Q: What surface does this nanobody cover on its target, a PIN domain nuclease from Acidobacteriota?

Target: MCSAHRSRAQGTRVRVKILLDAQAVFWWYSDPAKISKRAVSMIEDGENTILVSAATAWELAIKTAIGKLDALSLVIDLPRYLAEEGFEELPVSVSQATRAGLLRLHHRDPFDRILAAQAQDLSIPVLSNDRLFDLYDVKRLW

Starting nanobody: QVQLVETGGGLVQPGGSLRLSCTASGFTLSRYNVTWYRQAPGKQRELVAVIAVLGGGTNYTDSVRGRFTISRDNTKNMVYLQMNSLKPEDTAVYYCNVRRGSSWGQGTQVTVSS

Predicted starting complex, target first:
Amino acid sequence: MCSAHRSRAQGTRVRVKILLDAQAVFWWYSDPAKISKRAVSMIEDGENTILVSAATAWELAIKTAIGKLDALSLVIDLPRYLAEEGFEELPVSVSQATRAGLLRLHHRDPFDRILAAQAQDLSIPVLSNDRLFDLYDVKRLW
Amino acid sequence: QVQLVETGGGLVQPGGSLRLSCTASGFTLSRYNVTWYRQAPGKQRELVAVIAVLGGGTNYTDSVRGRFTISRDNTKNMVYLQMNSLKPEDTAVYYCNVRRGSSWGQGTQVTVSS
Repeated sequence: MCSAHRSRAQGTRVRVKILLDAQAVFWWYSDPAKISKRAVSMIEDGENTILVSAATAWELAIKTAIGKLDALSLVIDLPRYLAEEGFEELPVSVSQATRAGLLRLHHRDPFDRILAAQAQDLSIPVLSNDRLFDLYDVKRLW
Repeated sequence: QVQLVETGGGLVQPGGSLRLSCTASGFTLSRYNVTWYRQAPGKQRELVAVIAVLGGGTNYTDSVRGRFTISRDNTKNMVYLQMNSLKPEDTAVYYCNVRRGSSWGQGTQVTVSS
């Protein structure tokens, strides 16, 4: 077990769980210049637990299949990319899916609504540049 | 666990240049994001530059943007950090890494001093 950071030299560093949205996952692997410097630091900090939803995998796969995203090599091997990065896969529960379906329609995209519901259920922030997440009871990091 | 080897450090005067190399044994660097970090004495290790696994996208910490260039050569299984216009503040041990939480190598010392 290795740590990329020494977080206890000065005092207690708060370890957080952070849920990435699909755009952040795609940019992390393809174009990190589009991720804010703060967000890059949070993803890279080995004390943070980075979660990637099954909804994100589905969204990336669909967008690739319909030609909206050039991400085939990422999508077909996504479990390996996540495992090697030390990111945790987050399954979608029935209760989370139900909550997502009952959320107010700030997002029309069902995948973003699932992320909002999961973030609410787990009381964790979403890492996203999409300000629509601010309209839910969810903390957004960027 | 991956094992990465950093080379190319040395002593240079301010304004000078160095090229650091990151190599791997037993796996293919082209399958990973590769990140350069540095650690000055008494400071936390900090990200310097990253090169993405897909499409060659890069990012840099502000203090090196425009002076440092990360690149990769997949035919040689290598990643480089070209460091130009070096300043005393760049003095540190430099490390490369293919994922968060993997083993750190010994690094390569860069010293910028007149």

A: A largely helical patch, including the target's W28 to A33, aromatic Y81, and acidic E44 and E84. Numbering is sequential along each chain, not an antibody scheme. Every structure and binding change here is computed, not measured.

Q: What does L54F+S102T do in the first round?

A: Predicted binding is improved, and both substitutions enter the running best. In CDR2, F54 keeps leucine's backbone hydrogen bond to the target's Y29 and its packing against Y29, S30 and L74, while also reaching S73 and Y81. Position 102 in CDR3 has no lasting contact either way. The broader ring is the likelier cause, though the pair is not separated.

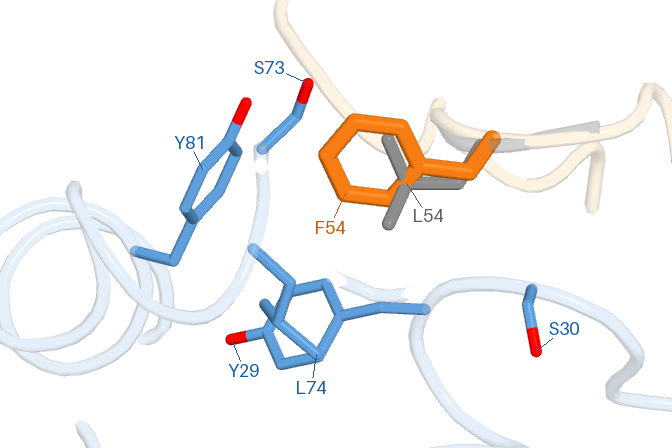
L54F beside the target's Y29, S30, S73, L74 and Y81, with the old side chain gray, the new one orange and target residues blue. These views use one predicted model apiece and draw its polar contacts as dashes; only those that persist from model to model count as bonds in the text.

Q: What about T35Q+R99Y?

A: Predicted affinity decreases sharply, so the running best stands. T35 in CDR1 grazes the target's E44, and glutamine makes no consistent contact. In CDR3, R99 rests against the target's E84; tyrosine lies against E84 and E85, while the binder's R100 loses its packing on E44. Removing a positive charge near these glutamates may hurt, but either substitution could be responsible.

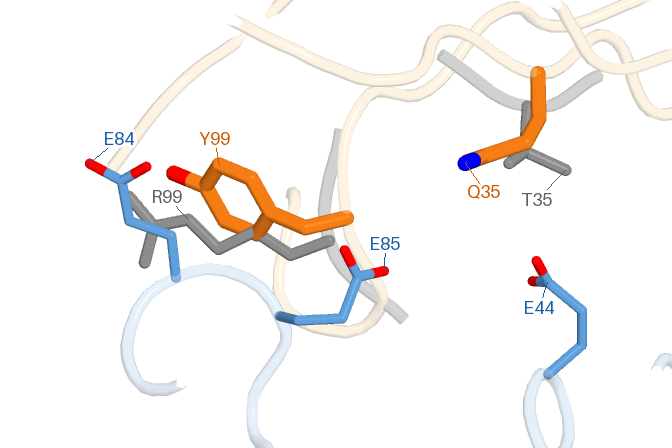
T35Q+R99Y with the target's E44, E84 and E85.

Q: And A52H?

A: It is a much poorer predicted binder and is dropped. A52 in CDR2 fits against the target's S30 and P32, and with histidine there is no reliable placement of the nanobody. A ring is probably too large for the space the methyl fills.

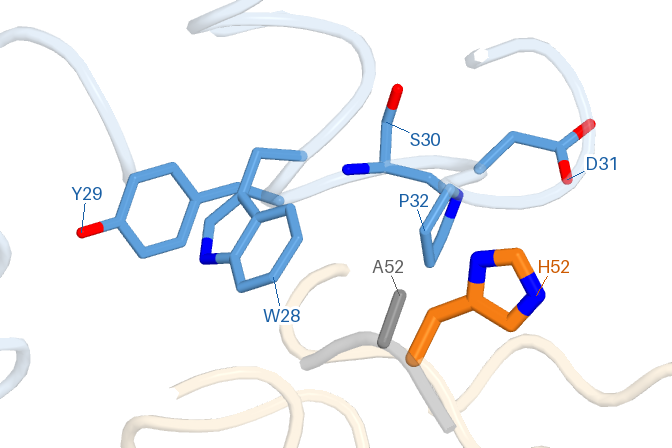
A52H with the target's W28 through P32.

Q: How does Y32G+G57Y fare?

A: Predicted binding is greatly reduced, and neither is kept. Y32 in CDR1 leans on the target's E84, and G57 in CDR2 just brushes its S30 and P32. The variant's binding position is uncertain. Losing one ring could remove support, and adding the other could crowd the interface; this round cannot distinguish them.

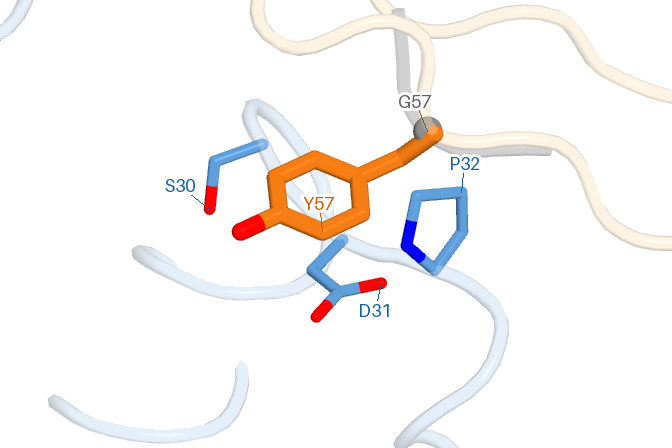
G57Y, with the variant laid onto the earlier pose, near the target's S30, D31 and P32.

Q: What happens with V53A?

A: Predicted affinity decreases steeply, so valine stays. In CDR2 it nestles against the target's Y29 and Y81, whereas the alanine variant has no dependable pose. Trimming the branched side chain presumably leaves too little nonpolar surface against those rings.

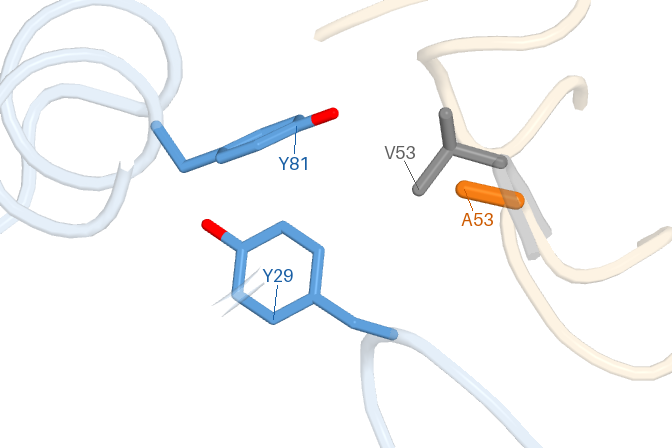
V53A with the target's Y29 and Y81.

Q: And G57P?

A: This is a far poorer predicted binder, and glycine remains. Its light touch on the target's S30 and P32 disappears. The binder's R31 gains packing on R80 and a salt bridge to E84, and its G55 gains a backbone hydrogen bond to S30. However, the binder's L47, V50 and V53 lose their packing on E44, P32 and Y81, respectively. Proline restricts the backbone and may reshape CDR2 unfavorably.

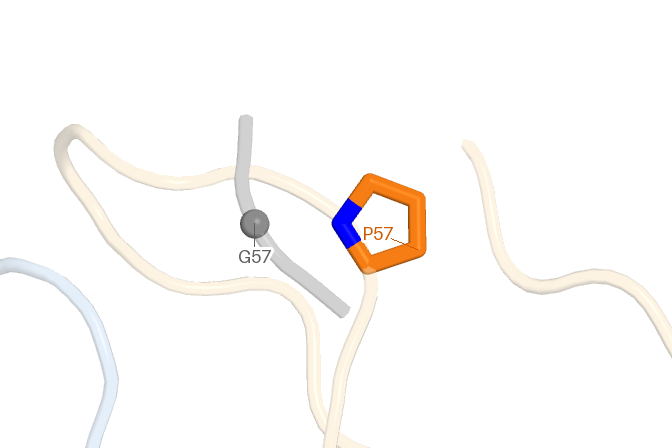
G57P, with the old binder laid onto the new pose and no target residue close enough to draw.

Q: What does R100A do?

A: Predicted binding is greatly improved, and it joins the running best. R100 in CDR3 hydrogen-bonds to the target's backbone at I43, N48 and G86 and packs against E44, I50 and F87. Alanine only skims E84 and E85, but the pose shifts. The binder's R99 leaves E84 and takes over much the same site, while its R31 gains packing against R80, Y81 and E84. Framework L47 loses contact with E44. The inference is that the nanobody sits better with R99 filling this site, something R100's own contacts would not have suggested.

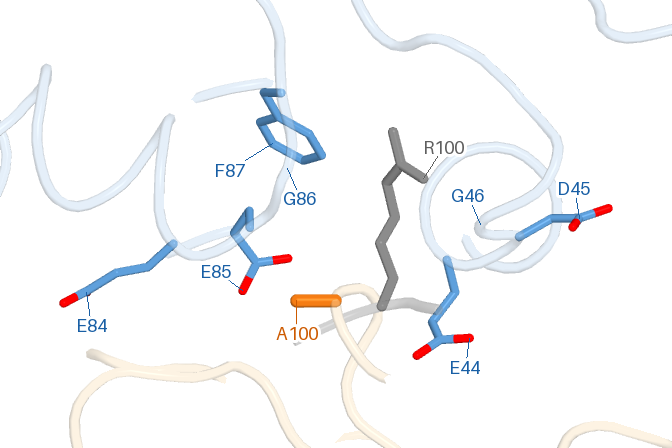
R100A with the target's E44 to G46 and E84 to F87.

Q: From there, what about T35D+R99K?

A: Predicted affinity decreases markedly, with no trustworthy pose, and both are discarded. The binder's T35 now packs against the target's E44, so aspartate would bring like charges together. R99 hydrogen-bonds to the target's backbone at I43, N48, E85 and G86 and lies against E44, G46, I50 and F87. Lysine keeps the charge but lacks arginine's broad array of hydrogen-bond donors. Either could explain the loss.

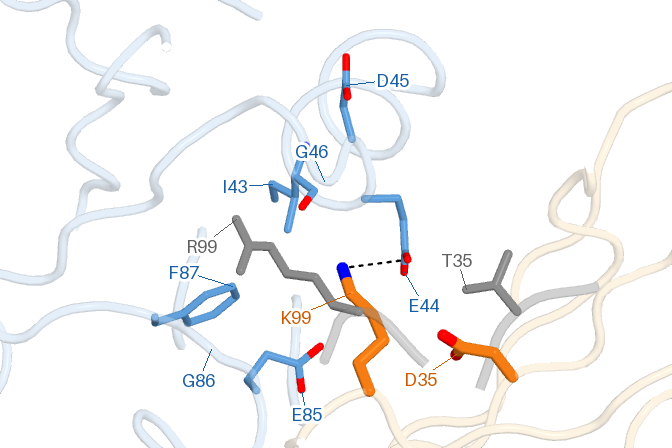
T35D+R99K with the target's I43 to G46 and E85 to F87.

Q: And R99Y by itself?

A: Predicted binding is again greatly reduced, so R99 stays. The variant cannot be placed with confidence. Tyrosine's single hydroxyl is unlikely to replace arginine's network with the target's backbone, which suggests that this site needs more than bulk.

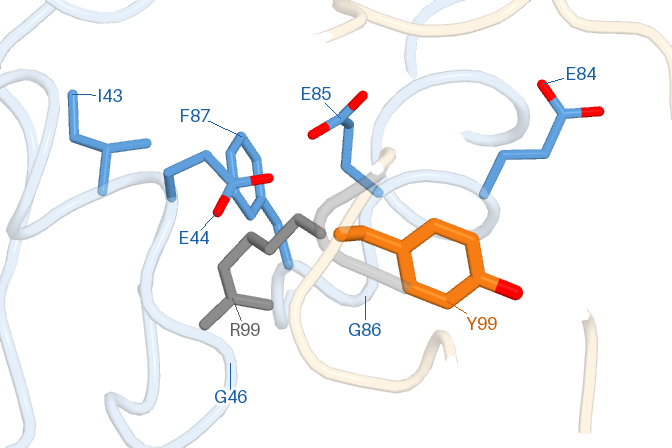
R99Y, with the variant laid onto the earlier pose, near the target's I43, E44, G46 and E84 to F87.

Q: How does N33Q turn out?

A: It is a much poorer predicted binder and is set aside. N33 in CDR1 touches the target's W28 and hydrogen-bonds to its backbone; with glutamine, no clear pose emerges. The amide is the same but one carbon farther out, so reach appears to matter.

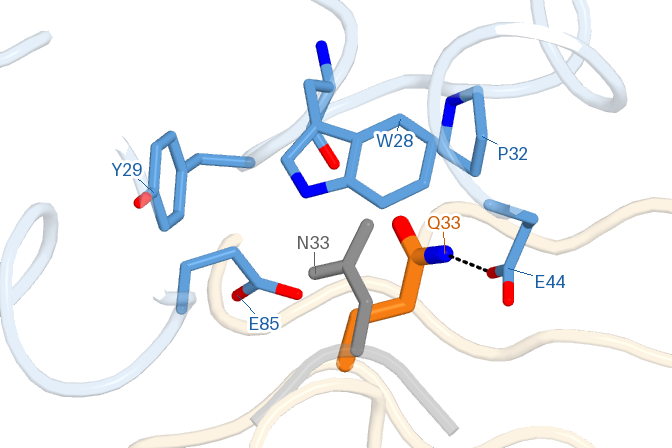
N33Q with the target's W28, Y29, P32, E44 and E85.

Q: What about V53Y?

A: Predicted affinity decreases substantially, leaving the running best as it is. Tyrosine packs against the target's Y81 and hydrogen-bonds to it, but gives up valine's contact with Y29. The pose shifts, and the binder's R31 loses its salt bridge to D77 and its packing on R80 and Y81. The larger side chain seems to cost more nearby than its new bond supplies.

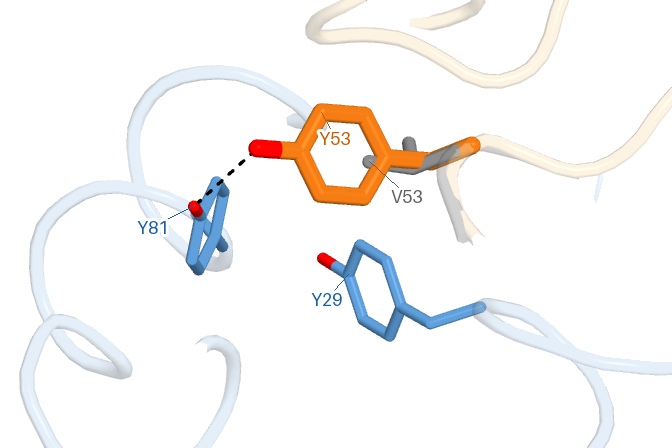
V53Y with the target's Y29 and Y81.

Q: And N33Y+G57P?

A: Predicted binding is heavily reduced, and neither is carried forward. No convincing pose remains to show what replaces the binder's N33 bond to the target's W28, or G57's faint contact with S30 and P32. Tyrosine may crowd the first site, but G57P alone is already costly on an earlier design, so the loss cannot be pinned on N33Y.

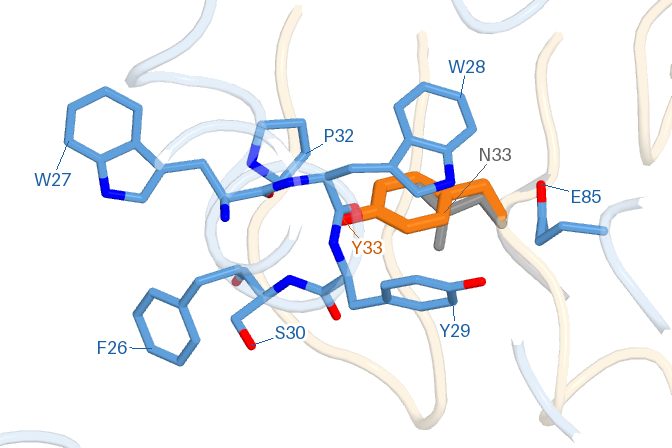
N33Y, with the variant laid onto the earlier pose, near the target's F26 to S30, P32 and E85.

Q: What does V53R do?

A: It makes a far poorer predicted binder, and valine is retained. Arginine keeps contact with the target's Y29 and Y81 and forms a salt bridge with E84, but approaches the positively charged R80. As with V53Y, the binder's R31 loses its hold on D77, R80 and Y81. Together, the three replacements suggest that valine is big enough to meet both rings yet compact enough to leave R31 in place.

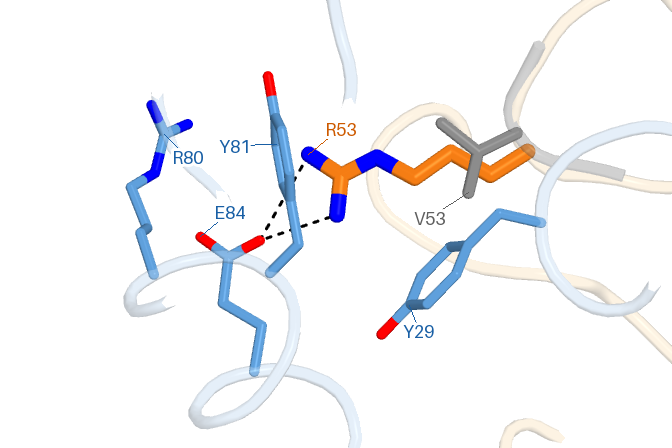
V53R with the target's Y29, R80, Y81 and E84.

Q: How about Y32F?

A: Predicted binding is essentially unchanged, and the running best keeps tyrosine. Either CDR1 ring rests on the target's E84, so the hydroxyl appears to add little in this pose.

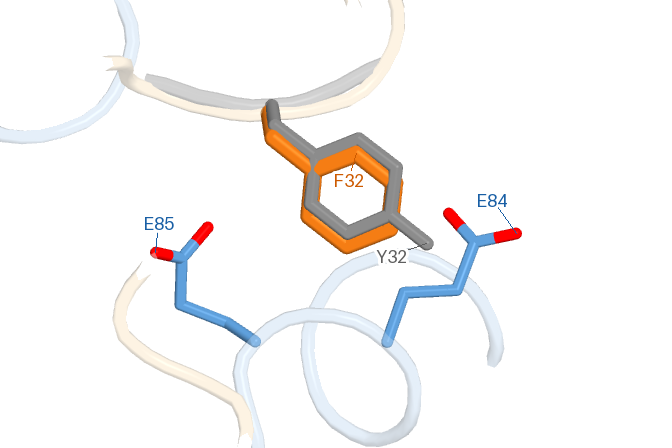
Y32F with the target's E84 and E85.

Q: And N59M?

A: Predicted affinity increases, and the substitution is kept. N59 in CDR2 hydrogen-bonds to the target's backbone at P32 and I35 and packs against P32 and A33. Methionine gives up those bonds, keeps the packing and extends to K37 and V40. Its flexible, nonpolar chain plausibly suits valine and the hydrocarbon stretch of lysine.

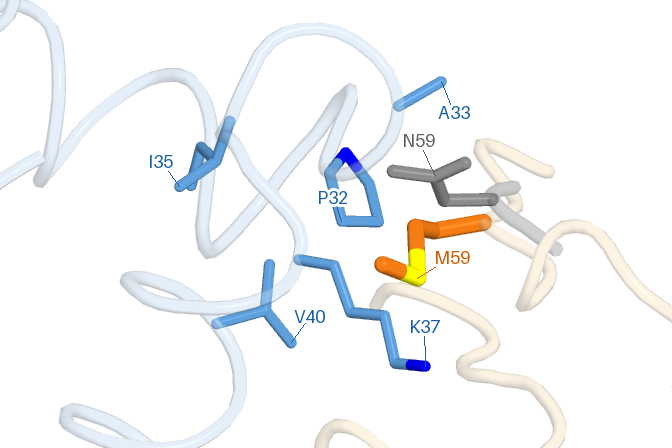
N59M with the target's P32, A33, I35, K37 and V40.

Q: Which design is best overall?

A: The one carrying L54F+N59M+R100A+S102T. Its predicted binding is greatly improved over the start, and its interface is modelled with confidence.

Final nanobody: QVQLVETGGGLVQPGGSLRLSCTASGFTLSRYNVTWYRQAPGKQRELVAVIAVFGGGTMYTDSVRGRFTISRDNTKNMVYLQMNSLKPEDTAVYYCNVRAGTSWGQGTQVTVSS

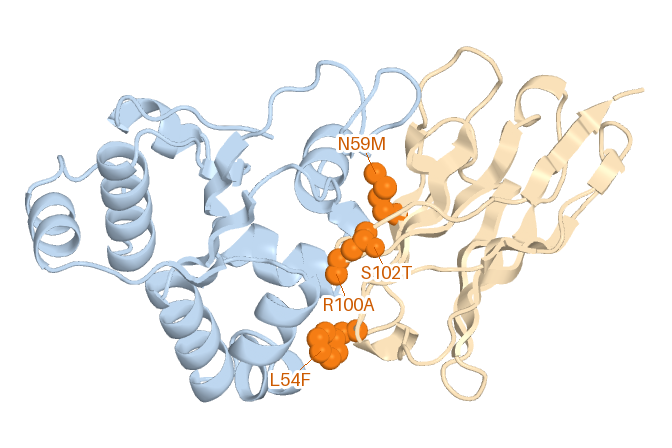
The whole final complex, with the target pale blue, the binder pale orange and side chains that differ from the start as orange spheres.

Q: What does this target want from a binder?

A: The predictions favor one arginine, at binder position 99, bonding to the target's backbone at I43, N48, E85 and G86, with alanine beside it at 100. In CDR2 they favor a small residue at 52, compact valine at 53 against the target's Y29 and Y81, glycine at 57 and nonpolar methionine at 59 reaching V40. Phenylalanine at 54 looks useful, though it comes paired with S102T.

In CDR1, they favor R31 bridging to the target's D77 and E84, either tyrosine or phenylalanine at 32, and the short amide of N33 against W28. The binder's T35, Y37 and N97 meet the target's E44.

They argue against bulk at 52, shrinking or enlarging 53, proline at 57, lengthening 33 and replacing R99. Above all, they disfavor gaining a hydrogen bond or salt bridge at the expense of the surrounding packing.